# A helical minibinder against a Pseudoalteromonas SMI1/KNR4 family protein

The binder covered a surface of the target, an SMI1/KNR4 family protein from Pseudoalteromonas, where a helical stretch bearing acidic and hydrophobic side chains lay beside loops carrying serines and aromatic residues.

Target sequence: MKNVNELINYLIEKNSEEQTHFGEGFFLTPISLDEVKAFSAYFTKAFKFQPPSEFLDLLKISNGFSINGLNLYSAKEQNEPYYLAGIIEANQEFHVEESLRNFVAFCDESSSRVVYHLEVNQFQIVDSFTWEELESFPTLTLAISSLLKTANIFE

Starting binder sequence: DAKLFLRLLQKQEEKFKGLIEQYIDSGADPSMIEREQSNLARLQEYIEEYKPKVAAEEAAEAQ

The two are predicted to dock like this:
């Protein structure tokens, strides 16, 4: 997927396939407009930059999700219908380690993460534990799309 | 704070152990189990490599 709309259409298709095969999809309630405003203010205060528009576009379809071991972080940590880490809370935990304060993570699976590197201004796929760069991308959509393929999330 | 981050890594280690046990008990596909066992082993190696950093920071603070 080259842009966020193609990624969104792909995820909608996969969610519909999950509904057909397992009786239930993986999408969560979309973020509301009021929630977007509050989230954007909180995110900007925490990390000193605006949330990427592609991330907000994803949250407007599903406020994060978890499927086949892949987690897209939500605007705020939640426990229902399943546990999902919020992007601010997750990154505040990572930033306890000083060397990780250059990153904002958006998405993970057991082997790797999609992050934004604040010093080089790139999206990256990094190793899940060492955070070593594996691949770099100009956009969040390209990084997430590459992770979905590499991790075989939807075979 | 290296000490606190080590605790977060150890919490993640317990999560991987629990997930692997759950997969085995539920009869998950062997390739899923093997993948998570490999990730657990890598995490355990990283934890052992990280412990000296905690010890060094504690020693530096005592000076």
């Amino acid at each position: 997927m080259k842009n966020v709309n193609e990624l969104i259409n792909y995820l909608i298709e996969k969610n519909s396939e999950e509904q057909t095969h397992f009786g239930e999809g993986f999408f969560l309630t979309p973020i509301s407009l009021d929630e977007v405003k509050a989230f954007s203010a909180y995110f900007t205060k925490a990390f000193k930059f605006q949330p990427p528009s592609e991330f907000l576009d994803l949250l407007k379809i599903s406020n994060g999700f978890s499927i086949n071991g892949l987690n897209l972080y939500s605007a705020k940590e939640q426990n229902e219908p399943y546990y999902l880490a919020g992007i601010i809370e997750a990154n505040q935990e990572f930033h306890v380690e000083e060397s990780l304060r250059n990153f904002v993570a958006f998405c993970d699976e057991s082997s790797s993460r999609v992050v934004y590197h604040l010093e080089v201004n790139q999206f990256q796929i990094v190793d899940s534990f060492t955070w070593e760069e594996l691949e770099s991308f100009p956009t969040l959509t390209l990084a997430i799309s590459s992770l979905l393929k590499t991790a075989n999330i939807f075979e | 704070d290296a000490k606190l981050f080590l605790r977060l890594l150890q919490k993640q280690e317990e999560k991987f152990k629990g997930l692997i046990e759950q997969y085995i008990d539920s009869g998950a596909d062997p390739s899923m189990i093997e993948r998570e066992q490999s990730n657990l082993a890598r995490l355990q190696e990283y934890i052992e490599e990280y412990k000296p950093k905690v010890a060094a920071e504690e020693a530096a603070e005592a000076q």

The start of binder helix 1 rested on target E93, V96, E97 and L100, while both binder helices converged on target F129 and S110. All structures and effects of edits were inferred from computational predictions, and none was measured. Each round began from the parent sequence, the best design up to that point.

## Helix 1 and its neighbours

Round 1 combined D1I and L4I. Binder D1, just ahead of helix 1, shared a backbone hydrogen bond with target V96, which L4 also touched. The pair was predicted to be harmful and was dropped. No reliable binding arrangement emerged to explain why.

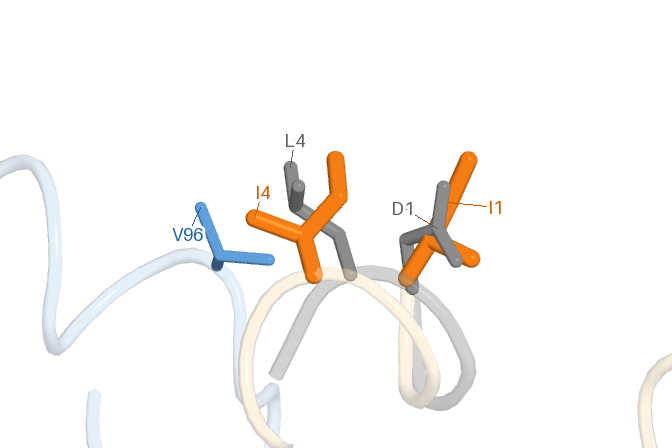
D1I and L4I near target V96, with old side chains in gray, new ones in orange and target residues in blue. These views use one predicted model apiece and draw its polar contacts as dashes; the discussion ignores those that don't recur across predictions.

Round 2 made Q22R, at a helix 1 position without persistent target contact. It was predicted to be harmless but offered no gain, so the parent sequence stood. Arginine found no steady partner either, which probably explains the indifference.

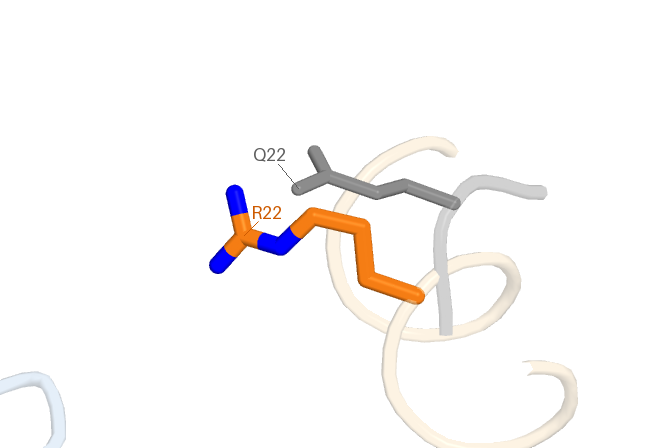
Q22R, with no target residue near enough to draw.

Round 3 paired D1F, at the backbone link to target V96, with F16E, whose original ring lay against target S110 and F129. This was expected to reduce affinity and was not kept. The binder's placement became uncertain; a carboxylate may suit that aromatic neighbour poorly, though either edit could be responsible.

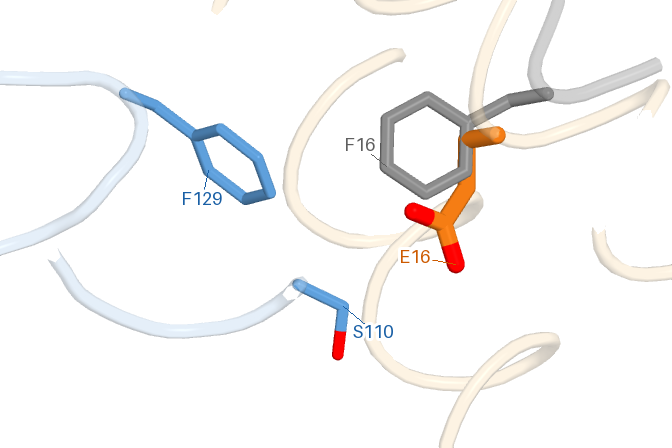
F16E beside target S110 and F129.

Round 4 shrank the same ring through F16V alone. The edit was predicted to be tolerated, without displacing the parent sequence. Valine lost the ring's contacts, while binder Q12 gained a hydrogen bond to the target S128 backbone, suggesting that the ring was dispensable.

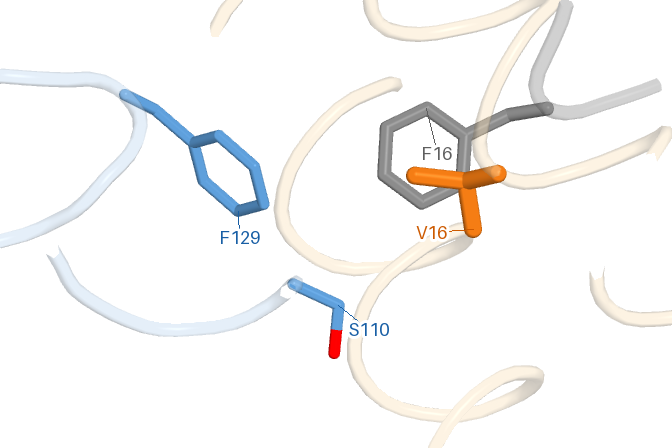
F16V beside target S110 and F129.

Round 5 introduced F5Q and Y46M. Binder F5 had covered target V96, E97 and L100, and Y46, on helix 2, had met target F129 and T130. The variant was predicted to be severely damaging and was discarded. It could not be placed reliably, perhaps because both patches lost aromatic packing together.

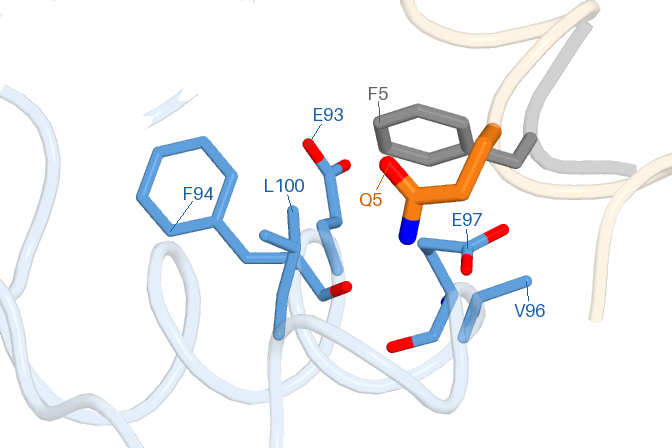
F5Q overlaid on the parent pose, near target E93, F94, V96, E97 and L100.

Round 6 joined F5L to Q12V, which replaced a glutamine lying against target F129. These edits were expected to hurt greatly and were set aside. With no dependable pose, the smaller side chain at position 5 and the lost amide at 12 both remained possible causes.

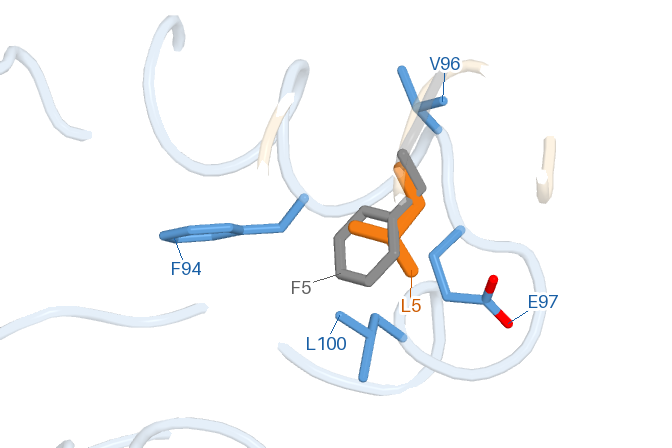
F5L overlaid on the parent pose, near target F94, V96, E97 and L100.

Round 7 made L4D and F5I, changing neighbours that both touched target V96. The pair was expected to enhance affinity greatly and became the parent sequence. Both new residues rested on target E97, and the D1 backbone switched its hydrogen bond to that glutamate. Binder L8 reached target F94 and K11 met target E93, although N39 lost its hydrogen bonds to target S110 and S111. A better seating of helix 1 may have outweighed the repulsion between D4 and target E97, but neither edit was tested alone.

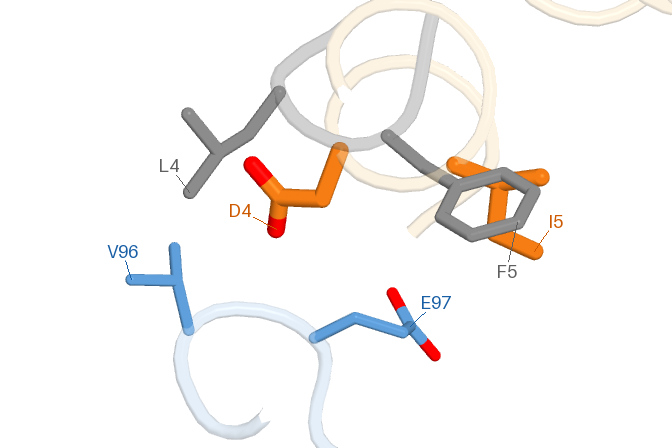
L4D and F5I near target V96 and E97, with the old binder overlaid on the new pose.

Round 8 tested Q12H, where glutamine hydrogen-bonded to target S128 and leaned on target F129. It was predicted to be very harmful, so Q12 stayed. Histidine kept the aromatic contact but bonded to target R113 instead, suggesting that the flexible amide's link to the serine mattered.

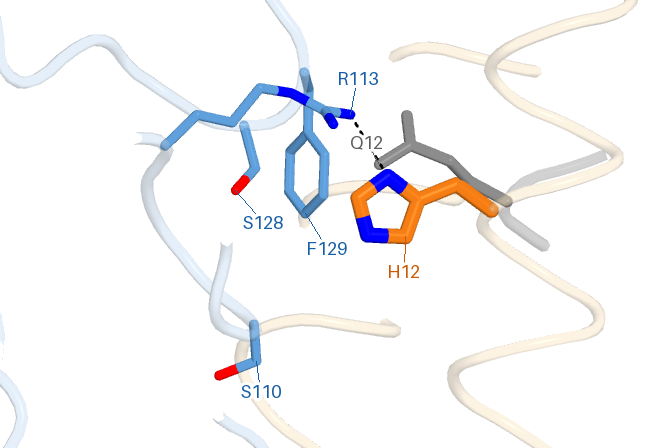
Q12H among target S110, R113, S128 and F129.

Round 9 combined Q12V with K11R, altering a lysine salt-bridged to target E93. The combination was expected to reduce affinity sharply and was dropped. No clear pose formed. Valine cannot supply glutamine's side-chain hydrogen bond, a plausible cause, though arginine may have contributed.

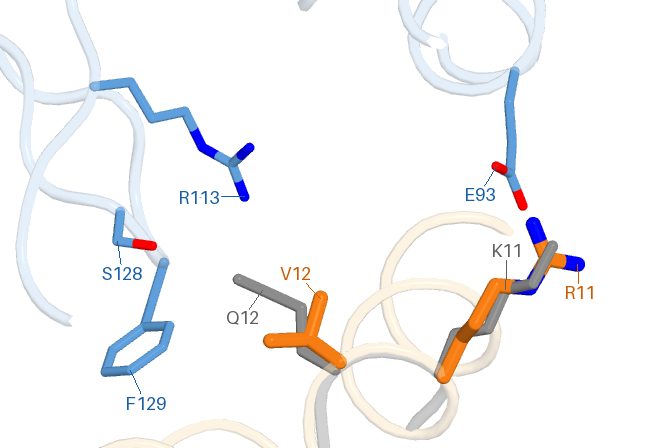
K11R and Q12V overlaid on the parent pose, near target E93, R113, S128 and F129.

## The serine loop and the acidic patch

Round 10 placed N39I in helix 2, where asparagine only grazed target S110, S111 and F129. The edit was expected to hurt and was not retained. Isoleucine settled against target S110 and F129, and binder R35 gained a salt bridge to target E109. These added contacts did not explain the loss.

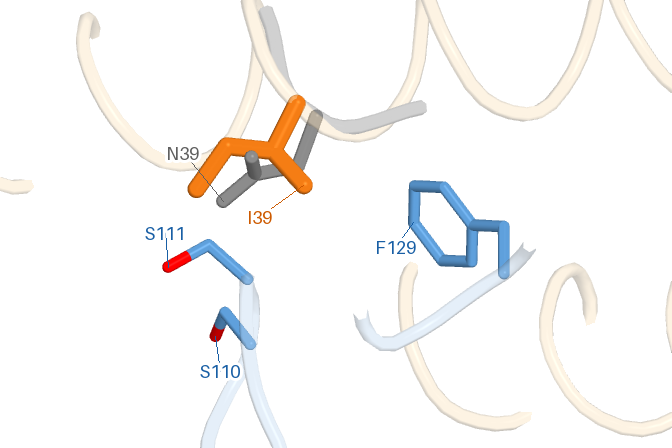
N39I beside target S110, S111 and F129.

Round 11 made D4V and E36R. Binder D4 sat against the like-charged target E97, while E36 hydrogen-bonded to target S110. The pair was predicted to be highly damaging and was discarded. The binder had no settled position, and any relief from repulsion may have been outweighed by disturbing the serine contact.

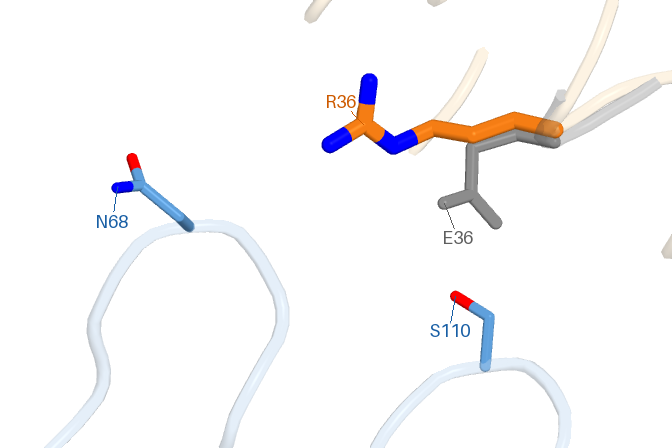
E36R overlaid on the parent pose, near target N68 and S110.

Round 12 coupled Q12L, at the contact with target S128 and F129, to R35L, where arginine brushed target A151. This was expected to hurt badly and was not kept. The binder adopted another pose, with L12 on target I12, F27 and I61 and L35 skimming target T29. Exchanging polar groups for leucines may have favored a different, greasier patch.

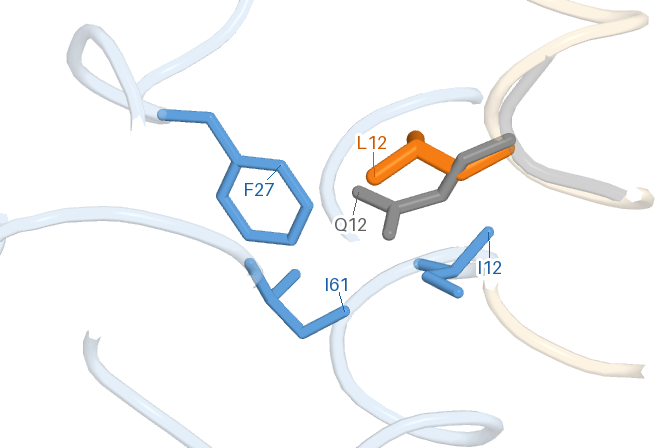
Q12L near target I12, F27 and I61, with the old binder overlaid on the new pose.

Round 13 tested L8K, replacing a helix 1 leucine nestled against target E93 and F94. It was predicted to be strongly harmful, so L8 remained. No trustworthy pose resulted. Despite the nearby acids, this site probably needed nonpolar packing more than a positive charge.

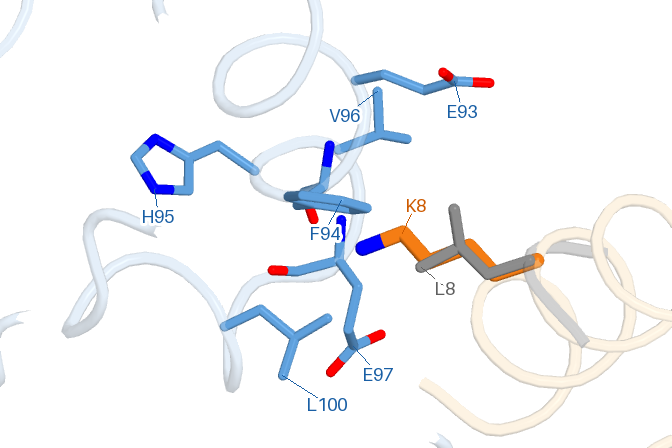
L8K overlaid on the parent pose, near target E93, F94, H95, V96, E97 and L100.

## The aromatic loop and its surroundings

Round 14 introduced L9K and L43I, changing leucines that touched target F129 from helices 1 and 2, respectively. The pair was expected to reduce affinity greatly and was dropped. Placement was again uncertain. Burying lysine could be costly, but its effect was not isolated.

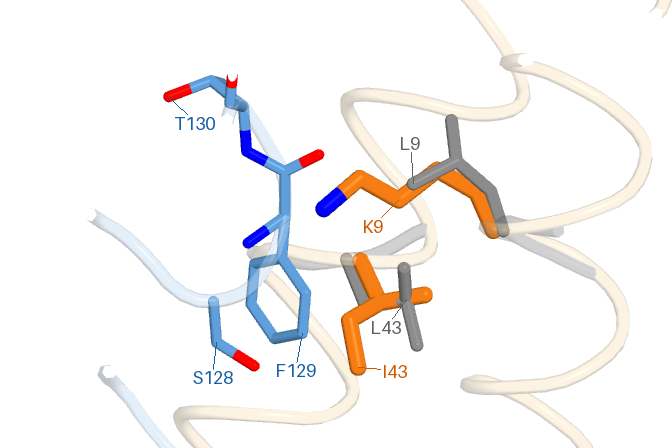
L9K and L43I overlaid on the parent pose, near target S128, F129 and T130.

Round 15 made L43I alone at that contact. It was predicted to be very damaging and was rejected. Isoleucine still touched target F129, but the binder shifted: D1 and D4 left target E97, R7 paired with it, and I5 reached target T130 and E132. Branching next to the backbone may have fitted poorly against the ring.

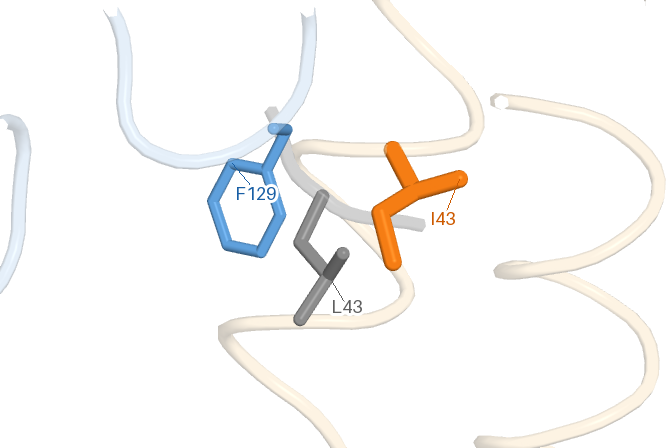
L43I beside target F129.

Round 16 combined I5W and L43A, at residues resting on target E97 and F129, respectively. The pair was predicted to be advantageous and was carried forward. Tryptophan hydrogen-bonded to target E97 and spread across target L100 and W131. Alanine retained the contact with target F129, and binder L19 reached target G69. The indole's broad surface and NH donor plausibly suited this mixed patch, while alanine may have avoided crowding; their contributions were not separated.

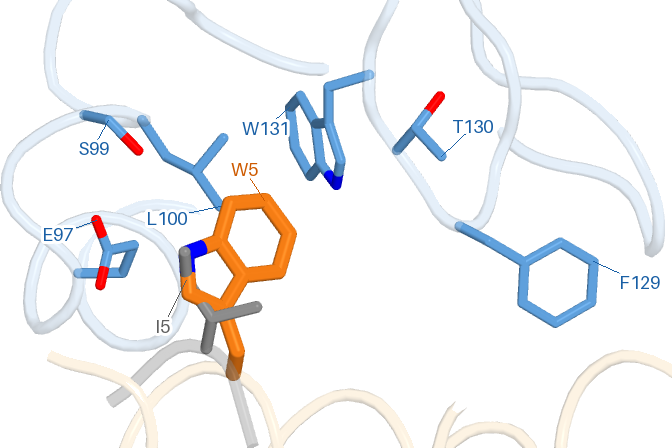
I5W among target E97, S99, L100, F129, T130 and W131.

Round 17 made R35Y in helix 2, where arginine now hydrogen-bonded to the target A151 backbone. The edit was predicted to be helpful and was kept. Tyrosine bonded to target E109 and S111 instead, probably because its hydroxyl can both donate and accept hydrogen bonds.

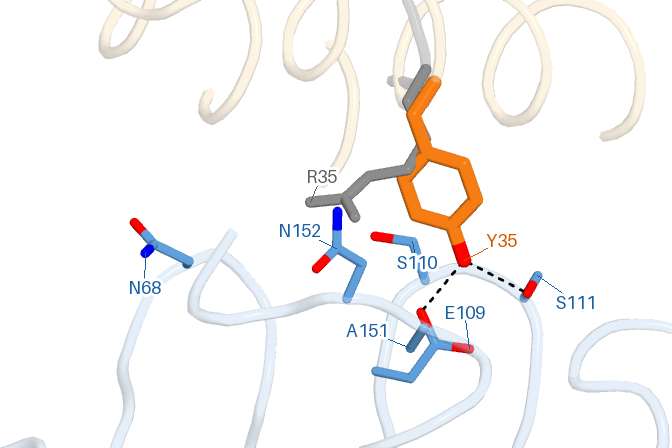
R35Y among target N68, E109, S110, S111, A151 and N152.

## The whole interface

The best design carried L4D, F5W, R35Y and L43A. Its interface was confidently modelled, and its predicted binding was far better than that of the starting sequence.

Final binder sequence: DAKDWLRLLQKQEEKFKGLIEQYIDSGADPSMIEYEQSNLARAQEYIEEYKPKVAAEEAAEAQ

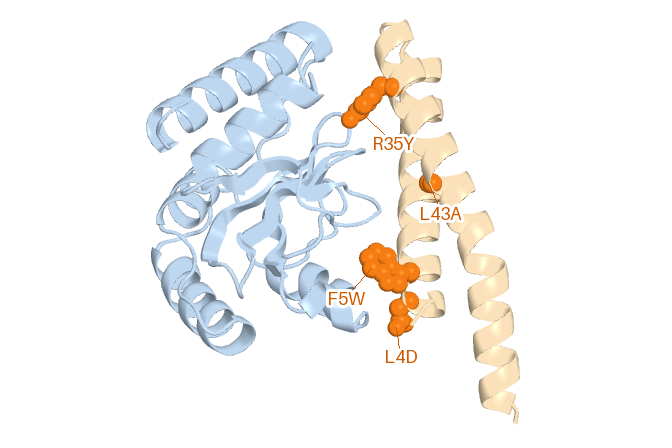
The final complex, with the target in pale blue, the binder in pale orange and side chains differing from the start as orange spheres.

Along the target's helical patch, the predictions favored tryptophan at binder position 5 and nonpolar leucine at 8, flanked by K11 pairing with target E93. Around target F129, they favored hydrogen-bonding glutamine at 12 and, alongside W5, a small alanine at 43. Binder L9, R42 and Y46 completed that enclosure, with R42 salt-bridged to target D127. Target E109, S110 and S111 were best served by hydrogen-bonding partners such as binder Y35 and E36.

Binder positions 16 and 22 each tolerated a substitution. The predictions argued against lysine at 8, replacing glutamine at 12, isoleucine at 39 or 43, and removing the aromatic rings at 5 and 46 together.